# Mutating a minibinder against a Reinekea SpoIIAA family protein

The target, a SpoIIAA family protein from Reinekea: MSQAEGAMSDVTVVVLPPRFDFQHHVVFTASYENFIANPTSSTLQLNFAQVTYLDTSALGMLMLLAKKNSASNASAGLVIVGAFGSCREMLEIANMSSYFDIR

The starting design, a 69-residue minibinder: MSIIELLKEFLKTGDPDDIAEYYDMGEKVIEELVKLRKDGDDDELEELRELFEEFNGKFLEIFEKKYFN

The binder's second and third helices lay across a largely helical site on the target. A mostly nonpolar stretch ran from Phe22 past Gly60, Met63 and Leu64 to Met90, Ile93 and Ala94, bordered by polar residues such as Asp55, Lys67, Glu89, Glu92 and Asn95. Every structure and binding effect described here was computed, not measured.

Each design was made from, and compared with, the best one so far, called the working design.

## 1. Leucine 33 to alanine

Leu33, in the binder's second helix, rested against the target's Ile93. The predicted effect of mutating it to alanine was favorable, and this became the working design. Ala33 still reached Ile93. A smaller side chain may have let the helix settle more comfortably, though the contacts did not show why it helped.

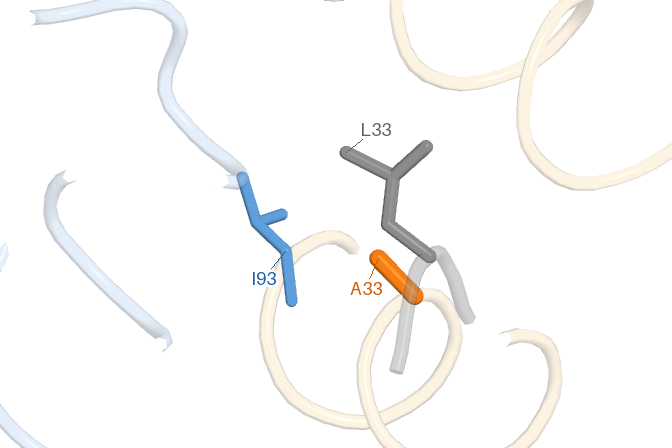
Leucine 33 to alanine beside the target's Ile93, with the old side chain gray, the new one orange and target residues blue. Only one of the repeated predictions is pictured each time, with dashes for its possible hydrogen bonds; the text follows the consensus of the predictions, so the two can differ.

## 2. Leucine 60 to alanine

Leu60, in the binder's third helix, packed against the target's Met63, Leu64 and Lys67. Compared with the working design, alanine here gave far looser predicted binding and was dropped. Ala60 kept Met63 and Leu64 but lost Lys67, and contacts shifted elsewhere along the interface. A methyl group probably covered too little of this nonpolar patch.

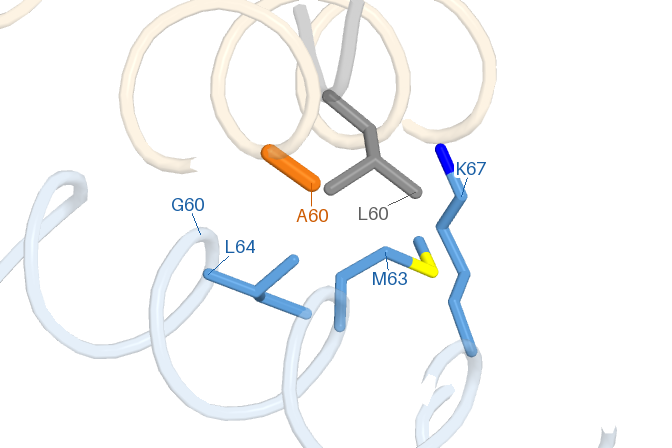
Leucine 60 to alanine, with the target's Gly60, Met63, Leu64 and Lys67.

## 3. Phenylalanine 59 to isoleucine

The binder's neighboring Phe59 lay on the target's Thr56, Gly60 and Met63. When isoleucine was introduced, modelled binding became much looser, so phenylalanine stayed. Ile59 touched Thr56 and Met63 but not Gly60. Glycine has no side chain and leaves a shallow hollow on a helix, which a flat ring likely filled better than a short, branched group.

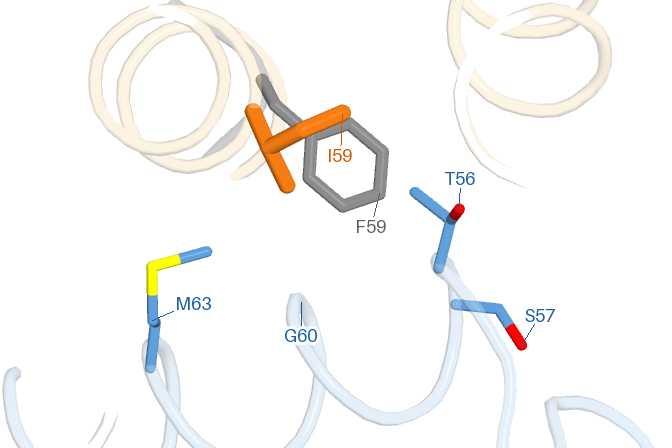
Phenylalanine 59 to isoleucine, with the target's Thr56, Ser57, Gly60 and Met63.

## 4. Leucine 60 to asparagine

The binder's Leu60, on the target's Met63, Leu64 and Lys67, was next changed to asparagine. This variant's predicted binding fell far short of the working design's, and it was discarded. It could not be placed reliably on the target. Asparagine is close to leucine in size, suggesting that the position needed nonpolar character as well as bulk.

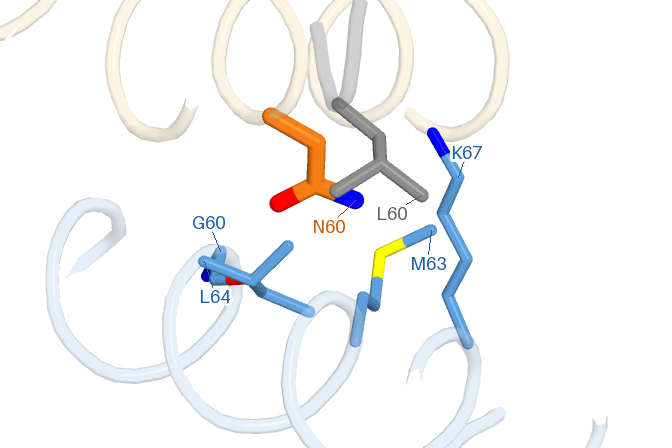
Leucine 60 to asparagine, with the target's Gly60, Met63, Leu64 and Lys67.

## 5. Arginine 49 to methionine

Arg49, in the binder's third helix, hydrogen-bonded to the target's Asn95 and to the backbone of Glu92. The computed effect of methionine on binding was strongly detrimental, and arginine was retained. Met49 only grazed Ile93. This polar edge of the site probably favored a positively charged side chain able to donate hydrogen bonds.

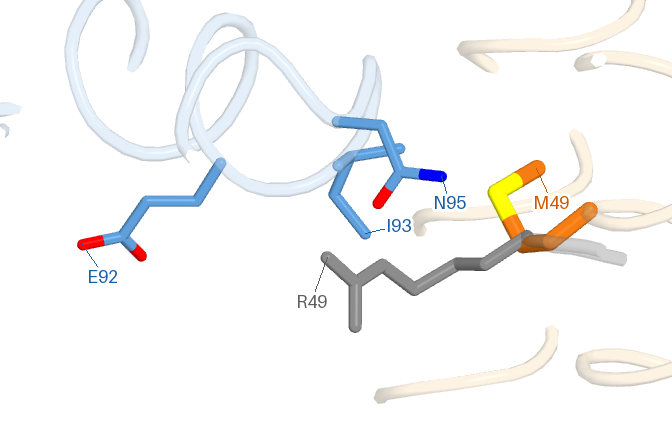
Arginine 49 to methionine, with the target's Glu92, Ile93 and Asn95.

## 6. Leucine 60 to glycine

This mutation removed the side chain with which the binder's Leu60 met the target's Met63, Leu64 and Lys67. Relative to the working design, it produced much weaker predicted binding and was set aside. The binder's Gly60 made only glancing contact with the target's Gly60 and Leu64. Lost packing was the likely cause, perhaps compounded by glycine's tendency to destabilize helices.

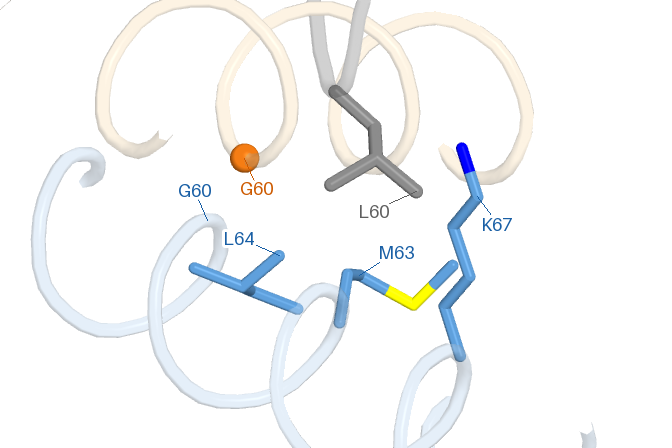
Leucine 60 to glycine, with the target's Gly60, Met63, Leu64 and Lys67.

## 7. Glutamate 27 to leucine, phenylalanine 63 to methionine and phenylalanine 68 to histidine

The binder's Glu27, in the second helix, sat near the target's similarly charged Asp55. Its Phe63, in the third helix, packed on the target's Phe22, Gly60 and Met61, while Phe68, in the tail, touched the target's Leu64.

With all three mutations introduced, predicted binding loosened greatly, and none was kept. No dependable pose emerged. Losing the phenylalanine rings may have outweighed any relief of charge repulsion, but no single mutation could be blamed.

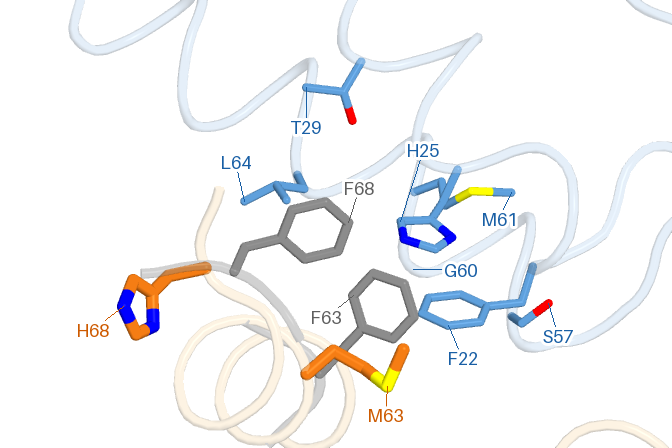
Phenylalanine 63 to methionine and phenylalanine 68 to histidine, laid onto the earlier design's pose, with target residues including Phe22, Gly60, Met61 and Leu64.

## 8. Phenylalanine 59 to glutamine

Glutamine replaced the binder's Phe59, whose ring covered the target's Thr56, Gly60 and Met63. The variant badly underperformed the working design in modelled binding and was abandoned. Its position on the target was uncertain. Since nonpolar isoleucine had also fared poorly, the ring's size and shape probably mattered along with its hydrophobicity.

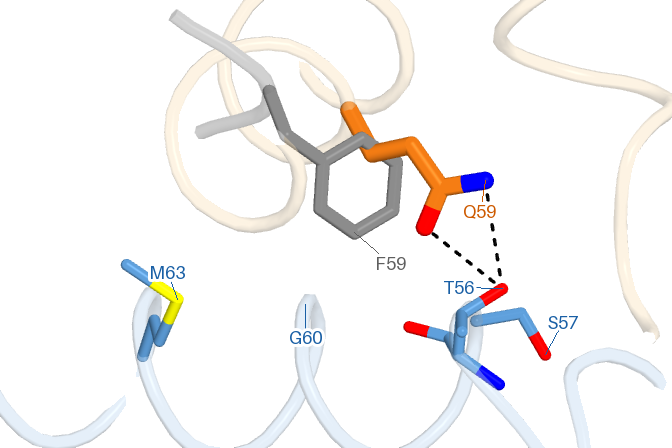
Phenylalanine 59 to glutamine, with the target's Thr56, Ser57, Gly60 and Met63.

## 9. Glutamate 53 to tyrosine

Glu53, in the binder's third helix, touched and hydrogen-bonded to the target's Asn95. The predicted effect of tyrosine on binding was about neutral, so the working design stood. Tyr53 still lay against Asn95 but hydrogen-bonded to the target's Ser98 instead. One peripheral bond seemed to have been traded for another of similar worth.

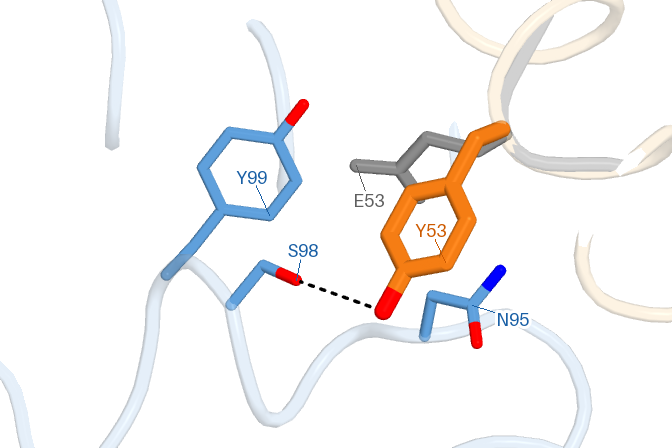
Glutamate 53 to tyrosine, with the target's Asn95, Ser98 and Tyr99.

## 10. Leucine 60 to serine

Serine took the place of the binder's Leu60 against the target's Met63, Leu64 and Lys67. Beside the working design, it gave far looser computed binding, and leucine remained. No trustworthy pose was found. Being both small and polar, serine presumably combined the drawbacks of alanine and asparagine.

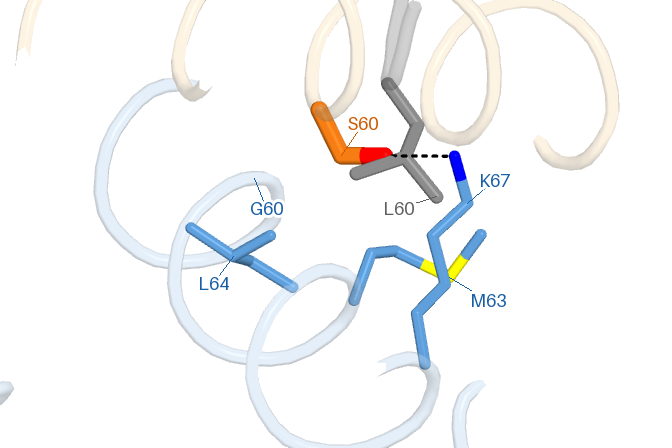
Leucine 60 to serine, with the target's Gly60, Met63, Leu64 and Lys67.

## 11. Phenylalanine 63 to tyrosine

The binder's Phe63 nestled against the target's Phe22, Gly60 and Met61. Introducing tyrosine loosened predicted binding, and the mutation was not adopted. Tyr63 kept those partners, also reached the target's His25 and Leu64, and hydrogen-bonded to His25. Added contacts did not guarantee a gain: burying a hydroxyl in mostly nonpolar surroundings may have cost more than the bond repaid.

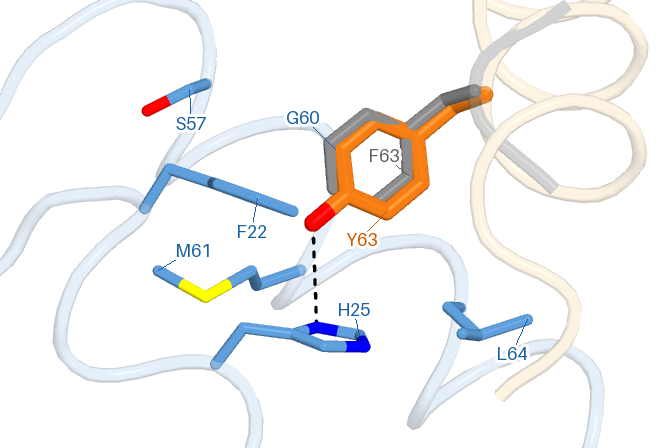
Phenylalanine 63 to tyrosine, with the target's Phe22, His25, Ser57, Gly60, Met61 and Leu64.

## 12. Isoleucine 30 to leucine, arginine 49 to lysine and tyrosine 67 to glutamine

The binder's Ile30, in the second helix, packed on the target's Met90 and Ala94. In the third helix, Arg49 bonded to the target's Asn95 and Glu92 backbone, and Tyr67 touched the target's Phe22. The variant carrying leucine, lysine and glutamine at these positions outperformed the working design in predicted binding and replaced it.

Leu30 kept Met90 and exchanged Ala94 for the target's Leu59, which the binder's Phe52 now also reached. Lys49 lay on Ile93 and hydrogen-bonded to Asn95 through its own backbone, while Gln67 still met Phe22. Better packing around Leu59 may have helped, and lysine preserved the charge that methionine had lacked, but the credit could not be divided.

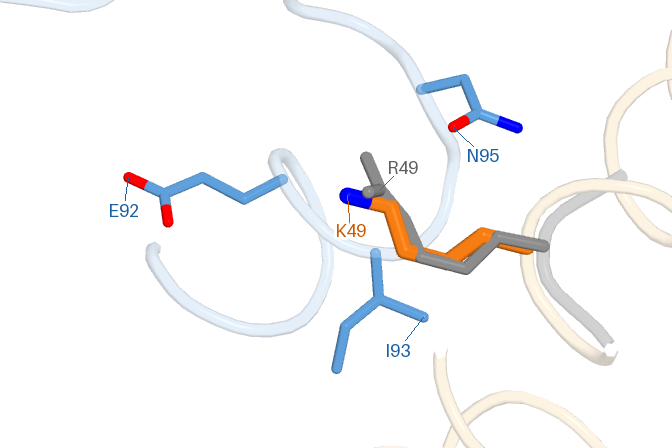
Arginine 49 to lysine, with the target's Glu92, Ile93 and Asn95.

## 13. Arginine 37 to methionine

Arg37, in the binder's second helix, formed a salt bridge with the target's Glu89. The modelled effect of methionine on binding was sharply detrimental, so arginine stayed. Met37 packed against Glu89 and Ile93 but could not pair with a charge. As at position 49, the acidic edge appeared to favor a positive partner.

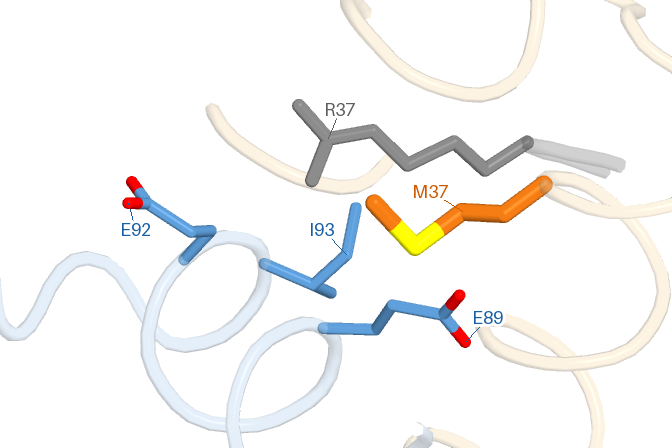
Arginine 37 to methionine, with the target's Glu89, Glu92 and Ile93.

## 14. Leucine 45 to phenylalanine

Leu45, in the binder's third helix, touched the target's Ile93. Compared with the working design, phenylalanine produced tighter predicted binding and was carried forward. Phe45 kept that contact, while the binder's Leu48 also reached Ile93, its Lys49 packed on Asn95 and its Leu30 met Asp55. The larger ring may have helped enclose Ile93 and reseat the nearby side chains.

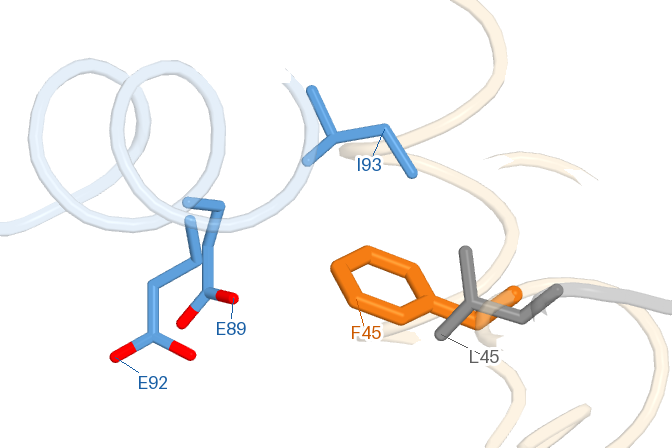
Leucine 45 to phenylalanine, with the target's Glu89, Glu92 and Ile93.

## 15. Phenylalanine 52 to methionine

Phe52, in the binder's third helix, spanned the target's Leu59 and Ala94. With methionine introduced, computed binding held roughly steady, and the working design was unchanged. Met52 kept Ala94 but lost Leu59. Gains elsewhere, such as the binder's Val29 reaching Ile93, may have offset this and the other lost contacts.

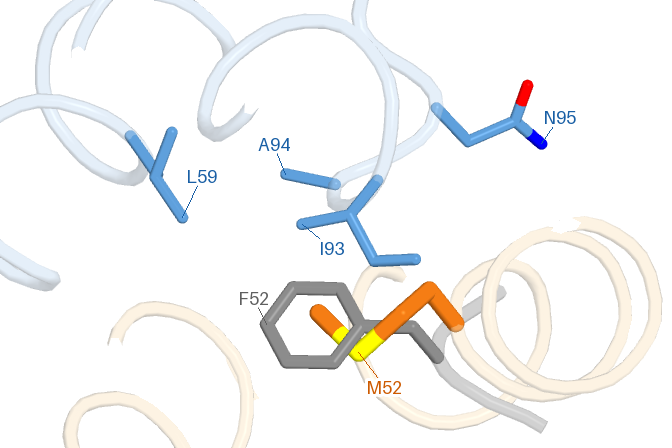
Phenylalanine 52 to methionine, with the target's Leu59, Ile93, Ala94 and Asn95.

## 16. Asparagine 56 to leucine

Asn56, in the binder's third helix, lay on the target's Met63 and hydrogen-bonded to the backbone of Ala94. The leucine variant surpassed the working design in predicted binding and succeeded it. Leu56 gave up the hydrogen bond but packed on both Met63 and Ala94, and the binder's Phe52 reached Ile93. In such greasy surroundings, nonpolar packing was probably worth more than the amide's bond.

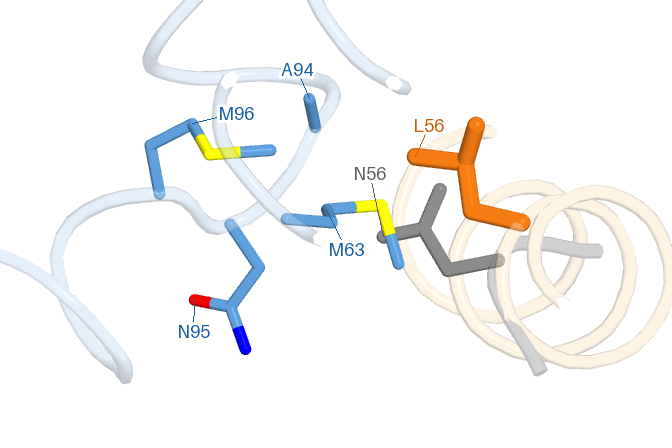
Asparagine 56 to leucine, with the target's Met63, Ala94, Asn95 and Met96.

## The final design

Design 16 was the best overall: MSIIELLKEFLKTGDPDDIAEYYDMGEKVLEEAVKLRKDGDDDEFEELKELFEEFLGKFLEIFEKKQFN

It carried Leu30, Ala33, Phe45, Lys49, Leu56 and Gln67 in place of the starting residues. Its interface was modelled with confidence, and its predicted binding was far better than the starting design's.

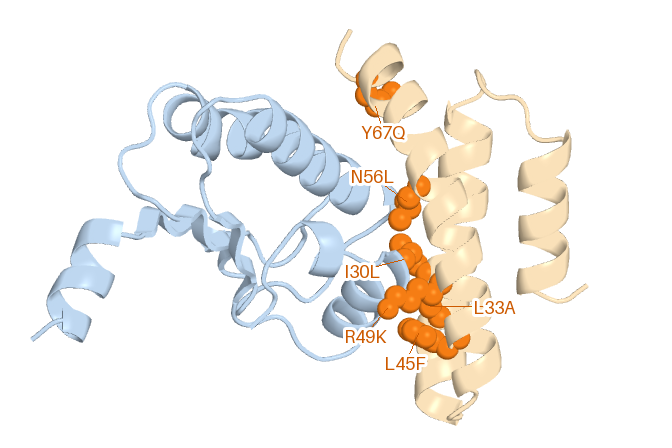
The final complex, with the target pale blue, the binder pale orange and side chains that differ from the start as orange spheres.

## What this target wants from a binder

The predictions favored a nonpolar face on the binder's third helix. Phe59 and Phe63 supplied rings near the target's Thr56 and Phe22, respectively, while Leu56 and Leu60 covered the target's Ala94, Met63 and Leu64. Around the target's Ile93, fit mattered more than bulk alone, with small Ala33 and large Phe45 both preferred to leucine.

At the polar edge, the predictions favored positive charge: Arg37 facing the target's Glu89 and Glu92, and arginine or lysine at binder position 49 near Asn95. Binder positions 52 and 53 each tolerated the alternative tried.

The changes to avoid in the binder, by these predictions, were a small or polar residue at 60, loss of the ring at 59, an added hydroxyl at 63, and uncharged methionine at 37 or 49.